How does a protein hold on to a surface that is both oily and charged? The site on this target, a DUF6673 domain-containing protein from Clostridium, is largely helical, with aliphatic and aromatic side chains lying beside acidic and basic ones. A binder has to cover the nonpolar surface without stranding charges away from water or a partner. Ours is a nanobody of 119 residues, numbered sequentially along the chain rather than by an antibody scheme.

Target sequence: MNINGISLRLDISNNNDLNRYKEALNRLQEGIEDVKNSDVIFKYKTAFYSIIICKFFNELFEEDTDKQLFGDKPYYDRCLNALKQLQNEVIIQKKKLRGLMIKFPNKNK

Starting nanobody: QVQLVESGGGMVQPGGSLRLSCAASGFTFSSYDFSWVRRAPGKGPEWVSYITDSGSATLYADSVKGRFTISRDNAKNTLYLQMNSLKPEDTALYYCARVKGRFPSADYWGQGTQVTVSS

Predicted starting complex, target first:
């Protein structure tokens, strides 16, 4: 897939890629809950969400993926937009897998 | 055992400077993000600054932005807070906090170092 001009590889039909995605997504969700529930950093939440999204991309792909995607400007709306593009690609891949199973009525079930 | 030991606090006049240190031991320092958190008399904890494990990203509370600088030396297992242009409202007990998970959950912090800014 291409996000911000950067080629990123993720194929959820591959079991290792799927597990890597699930683990990274779980840690992202845990980080979001920690920030959401903190009264200490209440007015800085979007800055912390941006850091958590950057760590998600670096975990899912490679070290410095966030630098390639965002440069020195990982603002929240840019990070969130990249995350939405990734999630949309995963949705597209899931639909392709379901379409193959539906379109082949004799698939060894 | 996990240890975080803050030092470098003291008394200083308004406009002065202090450099806080946090010496870490008992764990892999470079694998963790860190925060500075302060507690002023009669107040709850206030987040001050944040640094990622590699030191590549830093964040500051609006009240200290432009005056304070967080840094780390992963080779020395030490976290720093350079505090310039100090104000009476910066008077607090300052803690370094090791971040667990994504943030802001801290699992360890030290005893703190007192900073007092008064005439």
């Amino acid at each position: 897939m291409n996000i911000n001009g950067i080629s990123l590889r993720l194929d959820i039909s591959n079991n290792n890629d799927l597990n890597r995605y699930k683990e990274a997504l779980n840690r992202l969700q845990e980080g979001i809950e920690d920030v959401k529930n903190s009264d200490v950093i209440f007015k800085y939440k979007t800055a912390f969400y941006s850091i958590i999204i950057c760590k998600f991309f670096n975990e899912l792909f490679e070290e410095d993926t966030d630098k390639q995607l965002f440069g020195d400007k990982p603002y929240y709306d840019r990070c969130l937009n990249a995350l939405k593009q990734l999630q949309n690609e995963v949705i597209i891949q899931k639909k392709k897998l379901r379409g193959l199973m539906i379109k082949f009525p004799n698939k060894n079930k | 055992q996990v240890q975080l030991v803050e030092s470098g606090g003291g008394m200083v006049q308004p406009g002065g400077s202090l450099r806080l240190s946090c010496a870490a031991s008992g764990f892999t320092f470079s694998s963790y993000d860190f925060s500075w958190v302060r507690r002023a008399p009669g107040k709850g904890p206030e987040w001050v600054s944040y640094i990622t494990d590699s030191g590549s990203a830093t964040l500051y509370a609006d009240s200290v932005k432009g005056r304070f600088t967080i840094s780390r030396d992963n080779a020395k297992n030490t976290l720093y807070l350079q505090m310039n242009s100090l104000k009476p409202e910066d008077t607090a007990l300052y803690y370094c906090a090791r971040v667990k998970g994504r943030f802001p959950s801290a699992d360890y912090w030290g005893q703190g170092t007192q900073v007092t800014v008064s005439s």

Nothing here is measured: structures and outcomes alike are computed predictions. Each variant is built on the best design so far, called the template, and compared with it.

## Variant 1: R102F

What verdict would you give R102F, in the binder's CDR3 loop?

Result: Neutral; predicted binding is flat. Arg102 only grazes target Asp34, whereas phenylalanine lies against target Arg27, Ile52 and Lys55. The contacts do not explain why this extra packing brings no gain. The template keeps arginine.

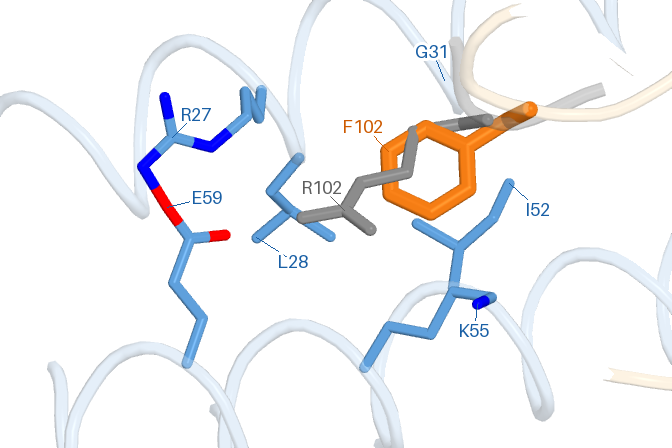
R102F, with the old side chain gray, the new one orange, and target residues including Arg27, Ile52 and Lys55 blue. Each close-up shows one of several predicted models, with close polar atoms joined by dashes; only those that persist from model to model count as bonds in the text.

## Variant 2: F103H

Does F103H, next along CDR3, retain, exceed or fall short of the template's binding?

Result: It falls short in the prediction. Phe103 rests on target Ile41 and Phe48, and its backbone hydrogen-bonds to that of target Val35. The more polar histidine has no reliably modelled placement, so the cause remains uncertain.

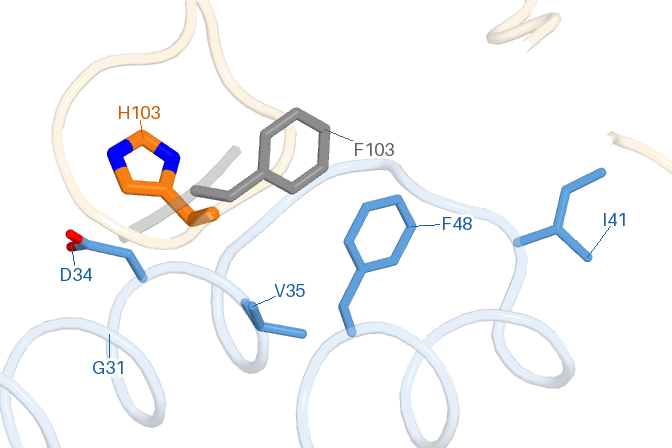
F103H beside target Val35, Ile41 and Phe48.

## Variant 3: Y50W

Were the binder to carry Y50W in CDR2, how would it fare?

Result: Worse than the template, by prediction. Tyr50 covers target Phe48 and Ile51. Tryptophan may be too bulky here, although the variant's pose is too uncertain to show it.

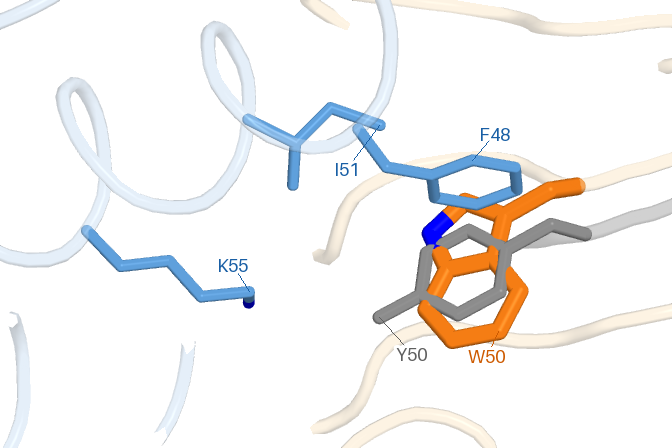
Y50W beside target Phe48, Ile51 and Lys55.

## Variant 4: Y50V

Can you tell me whether Y50V improves affinity?

Result: No, predicted affinity drops sharply. Again there is no dependable pose, but valine plausibly cannot span target Phe48 and Ile51 as the ring does. With both a larger and a smaller residue doing worse, Tyr50 seems well sized and stays.

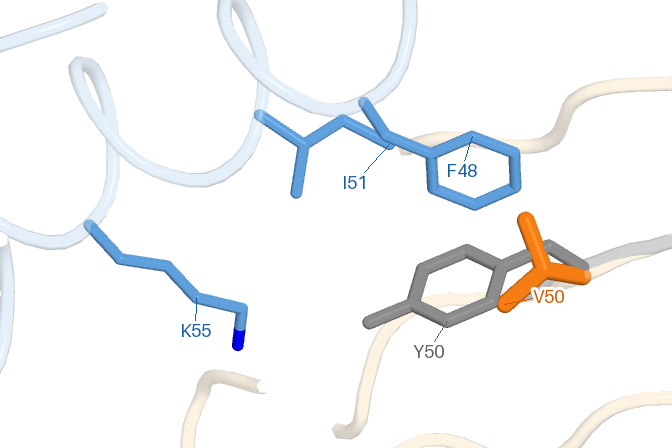
Y50V laid onto the template's pose, with target Phe48, Ile51 and Lys55.

## Variant 5: F103G

If the F103G variant were made, would it lose grip on the target?

Result: No, its modelled grip tightens. Gly103 gives up the ring's packing and the backbone hydrogen bond, merely brushing target Gly31, Asp34, Val35 and Ile52. However, binder Pro104 now reaches target Phe48, suggesting that removing the side chain lets the loop settle differently. F103G joins the template.

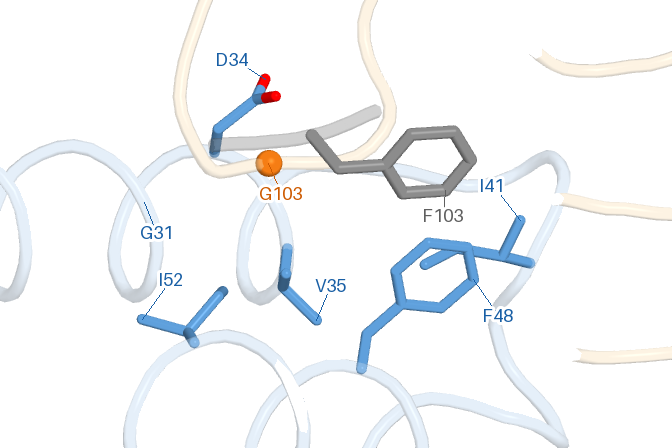
F103G among target Gly31, Asp34, Val35, Ile41, Phe48 and Ile52.

## Variant 6: L59Y

How would binding shift if CDR2 took on L59Y?

Result: It is predicted to weaken. Leu59 nestles against target Ala47, Phe48 and Ile51, of which tyrosine keeps only Ile51. Binder Asp62 also loses its salt bridge to target Lys43 and its packing against target Tyr44. The longer, flatter side chain may unsettle this edge of the interface.

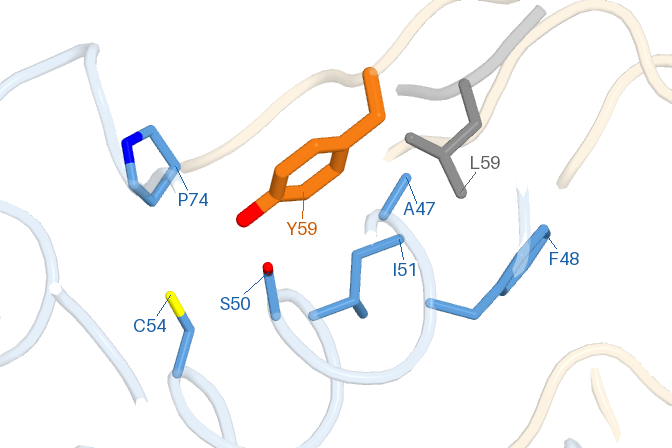
L59Y beside target Ala47, Phe48 and Ile51.

## Variant 7: S105P

What is your verdict on S105P in CDR3?

Result: Unfavourable; computed binding goes down. Ser105 hydrogen-bonds to target Asp34 through both backbone and side chain. Proline touches Asp34 but has neither an amide hydrogen nor a hydroxyl to offer, which probably explains the loss. Binder Pro104 also stops packing against Asp34.

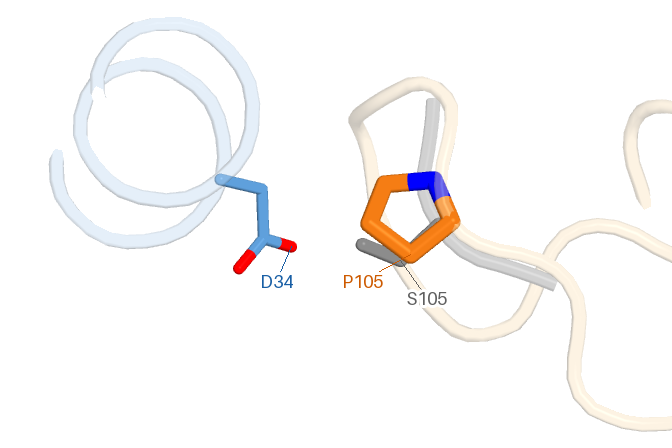
S105P beside target Asp34.

## Variant 8: G103K

Does G103K retain, exceed or fall short of the template's binding?

Result: It is predicted to fall far short. Gly103 lies close to the target around Gly31, Asp34 and Val35, where a long, charged side chain may find little room. That remains an inference, since the lysine variant cannot be placed with confidence.

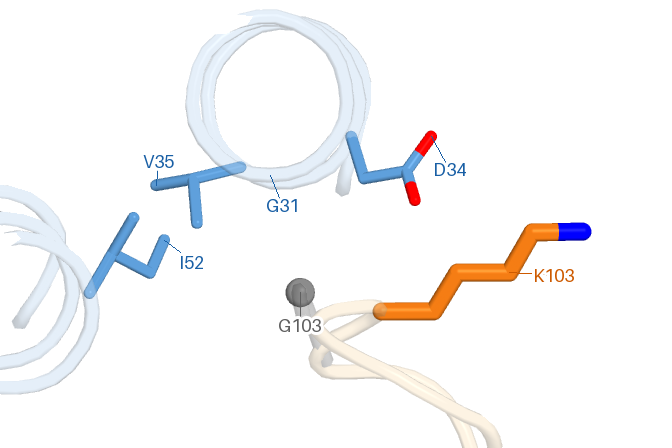
G103K among target Gly31, Asp34, Val35 and Ile52.

## Variant 9: P104W

Were CDR3 to carry P104W, how would the binder fare?

Result: Better than the template, as modelled. Pro104 contacts target Asp34, Val35 and Phe48. Tryptophan spreads over target Ser38, Val40, Ile41 and Phe48, hydrogen-bonds to Ser38, and makes a backbone hydrogen bond to Asp34. An indole, broad and oily with a polar NH, seems to suit this mixed patch enough to outweigh a lost salt bridge between binder Asp62 and target Lys43. P104W is carried forward.

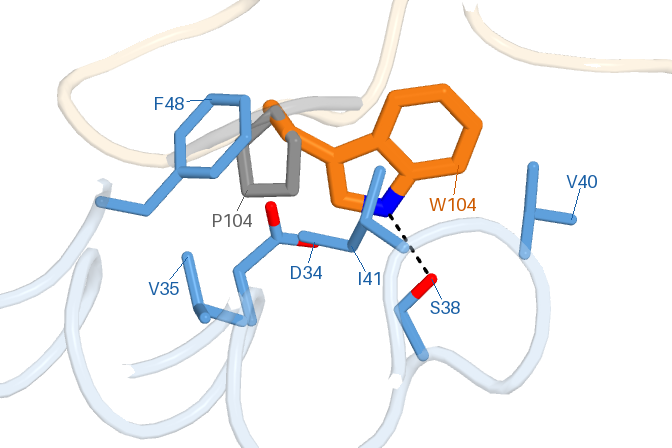
P104W among target Asp34, Ser38, Val40, Ile41 and Phe48.

## Variant 10: R102W

Would you say that R102W improves affinity?

Result: Yes, predicted affinity improves. In the current template, Arg102 forms a salt bridge with target Glu59 but presses against target Arg27 and Lys55, which share its positive charge. Tryptophan packs against all of these and reaches target Leu28, Ile52 and Phe56, although binder Thr52 loses its contact with Lys55. Relief of repulsion and wider nonpolar burial may both contribute. R102W joins the template.

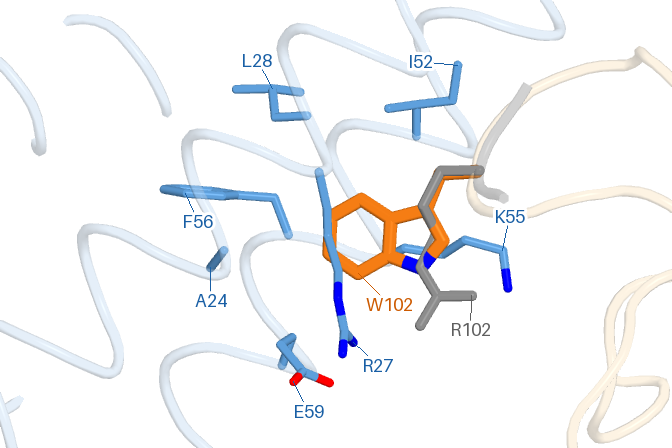
R102W among target Arg27, Leu28, Ile52, Lys55, Phe56 and Glu59.

## Variant 11: W102T

With W102T, would the binder lose grip?

Result: Yes, its computed grip loosens. Threonine touches only target Gly31 and Ile52, leaving most of the tryptophan's patch uncovered. Since both residues are neutral, avoiding repulsion is apparently not all that Trp102 offers.

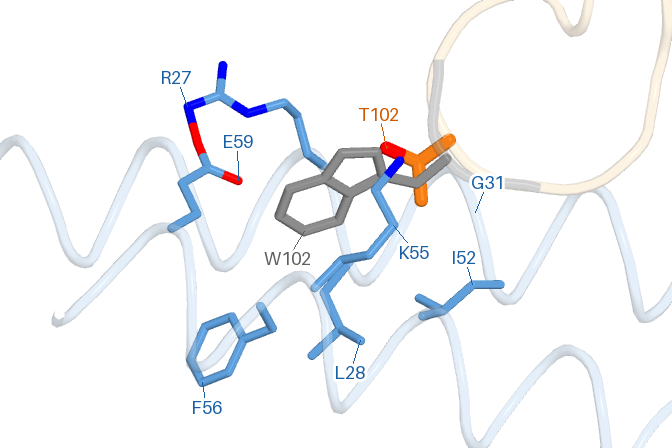
W102T among target Arg27, Leu28, Gly31, Ile52 and Phe56.

## Variant 12: G103R

How would binding shift with G103R?

Result: It is expected to weaken. Where glycine only skims the surface, arginine makes a salt bridge with target Glu30 and leans on target Asp34. These added contacts do not explain a loss. Glycine's small size and backbone freedom may matter more, which would also fit phenylalanine, histidine and lysine here.

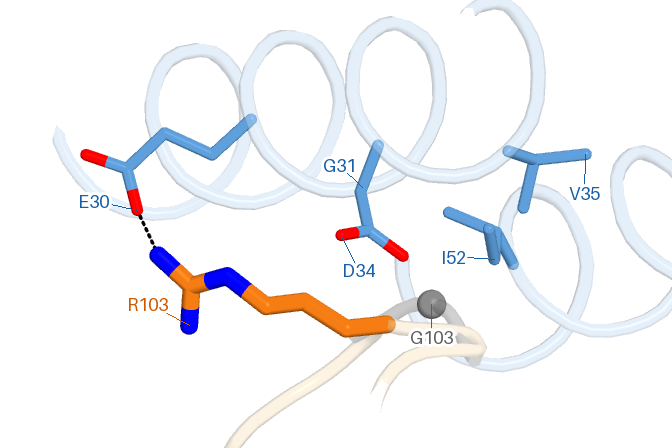
G103R beside target Glu30, Gly31 and Asp34.

## Variant 13: W102L

What verdict would you give W102L?

Result: Unfavourable; predicted binding goes down. Leucine keeps target Arg27, Ile52 and Lys55 but misses Leu28, Phe56 and Glu59. Phenylalanine makes the same limited contacts in the starting design, without benefit, so tryptophan's longer reach seems to be what counts.

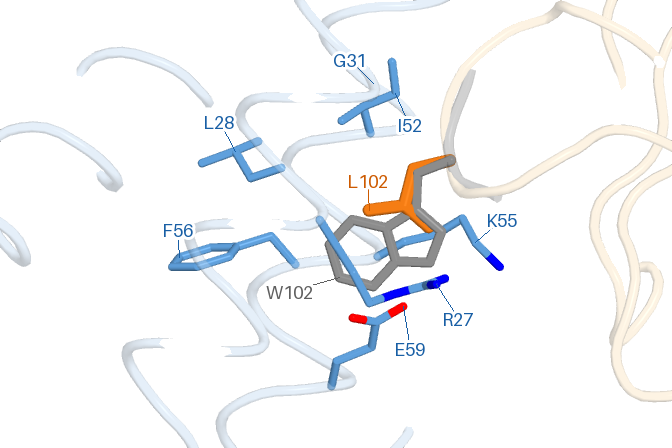
W102L among target Arg27, Leu28, Ile52, Lys55 and Phe56.

## Variant 14: S56E

Does S56E, in CDR2, retain, exceed or fall short of the template's binding?

Result: It retains it, by prediction. Ser56 scarcely reaches target Lys67. Glutamate forms a salt bridge with that lysine but also approaches target Asp64, so attraction and repulsion may cancel. The template keeps serine.

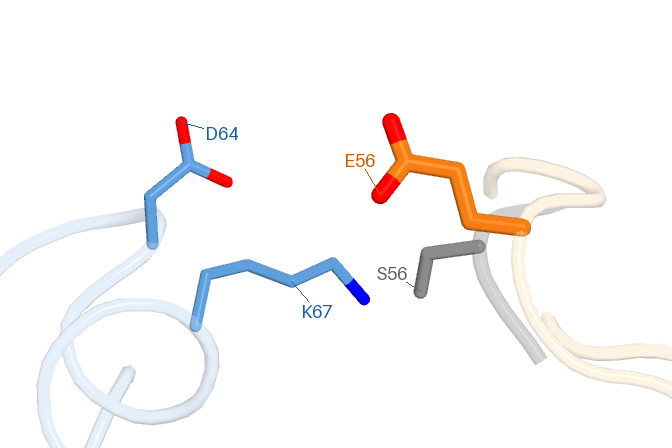
S56E beside target Asp64 and Lys67.

## Variant 15: W104G

Were the binder to carry W104G, how would it fare?

Result: Worse than the template, as modelled. Glycine keeps only faint contact with target Ile41 and Phe48, and the tryptophan's hydrogen bonds disappear. Binder Ser105 also loses its backbone hydrogen bond to target Asp34, suggesting that Trp104 helps position its neighbour.

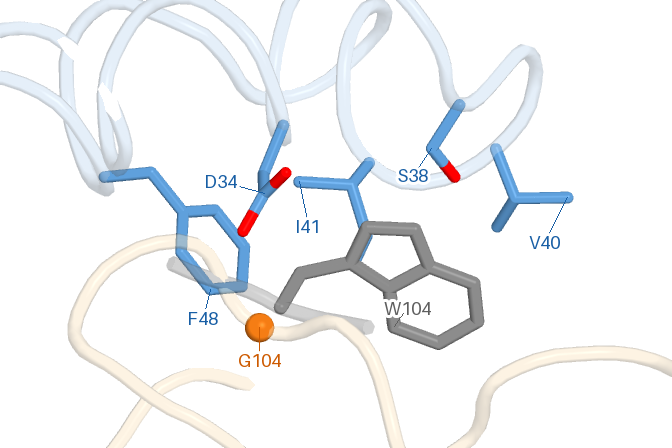
W104G among target Asp34, Ser38, Ile41 and Phe48.

## Variant 16: S105H

Can you tell me whether S105H improves affinity?

Result: No, predicted affinity is steady. Histidine loses serine's side-chain hydrogen bond to target Asp34 but keeps the backbone one. Set beside proline, which loses both, this suggests that the backbone bond matters more. The mutation is not kept.

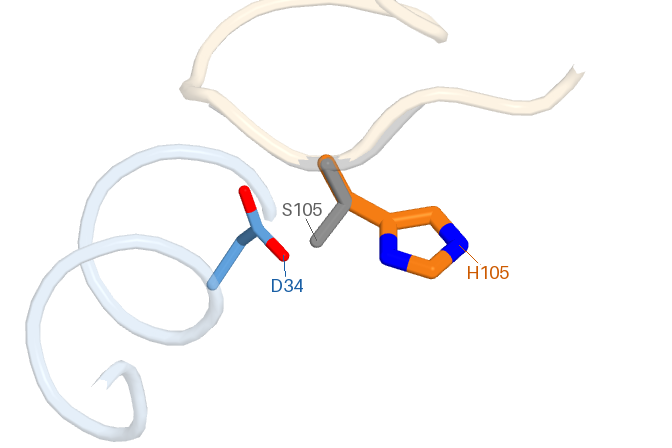
S105H beside target Asp34.

## What this target wants

The best design overall carries R102W/F103G/P104W. It is predicted to bind far better than the starting nanobody, with a confidently modelled interface.

Final sequence: QVQLVESGGGMVQPGGSLRLSCAASGFTFSSYDFSWVRRAPGKGPEWVSYITDSGSATLYADSVKGRFTISRDNAKNTLYLQMNSLKPEDTALYYCARVKGWGWSADYWGQGTQVTVSS

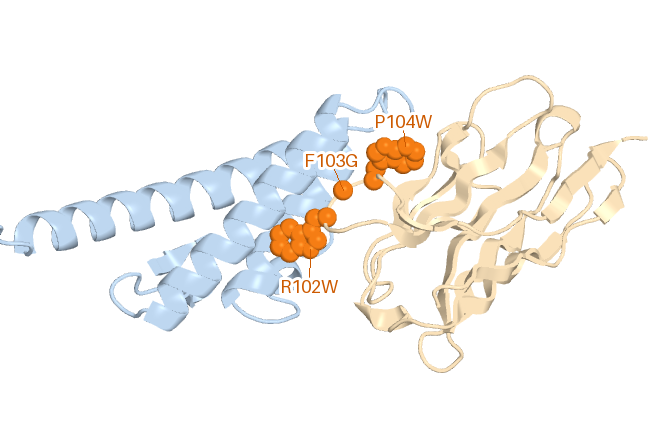
The whole final complex, with the target pale blue, the binder pale orange and the side chains changed by R102W/F103G/P104W as orange spheres.

The predictions favor a CDR3 with two tryptophans separated by glycine. Binder Trp102 covers target Leu28, Ile52 and Phe56 along with their charged rim, while Trp104 covers target Val40, Ile41 and Phe48 and hydrogen-bonds to Ser38. Gly103 probably lets the loop fit, and position 105 appears to need a backbone NH for target Asp34.

Elsewhere, binder Tyr50 and Leu59 suit the patch around target Phe48 and Ile51. Untested by mutation but part of the modelled interface, framework Trp47, Ala61 and Asp62 meet target Tyr44, and binder Asp33 and Asp53 pair with target Lys55.

The predictions argue against smaller residues at binder positions 102 and 104, a side chain at 103, proline at 105, and resizing Tyr50 or enlarging Leu59. They favor well-fitted coverage of the nonpolar surface over extra salt bridges at its edge.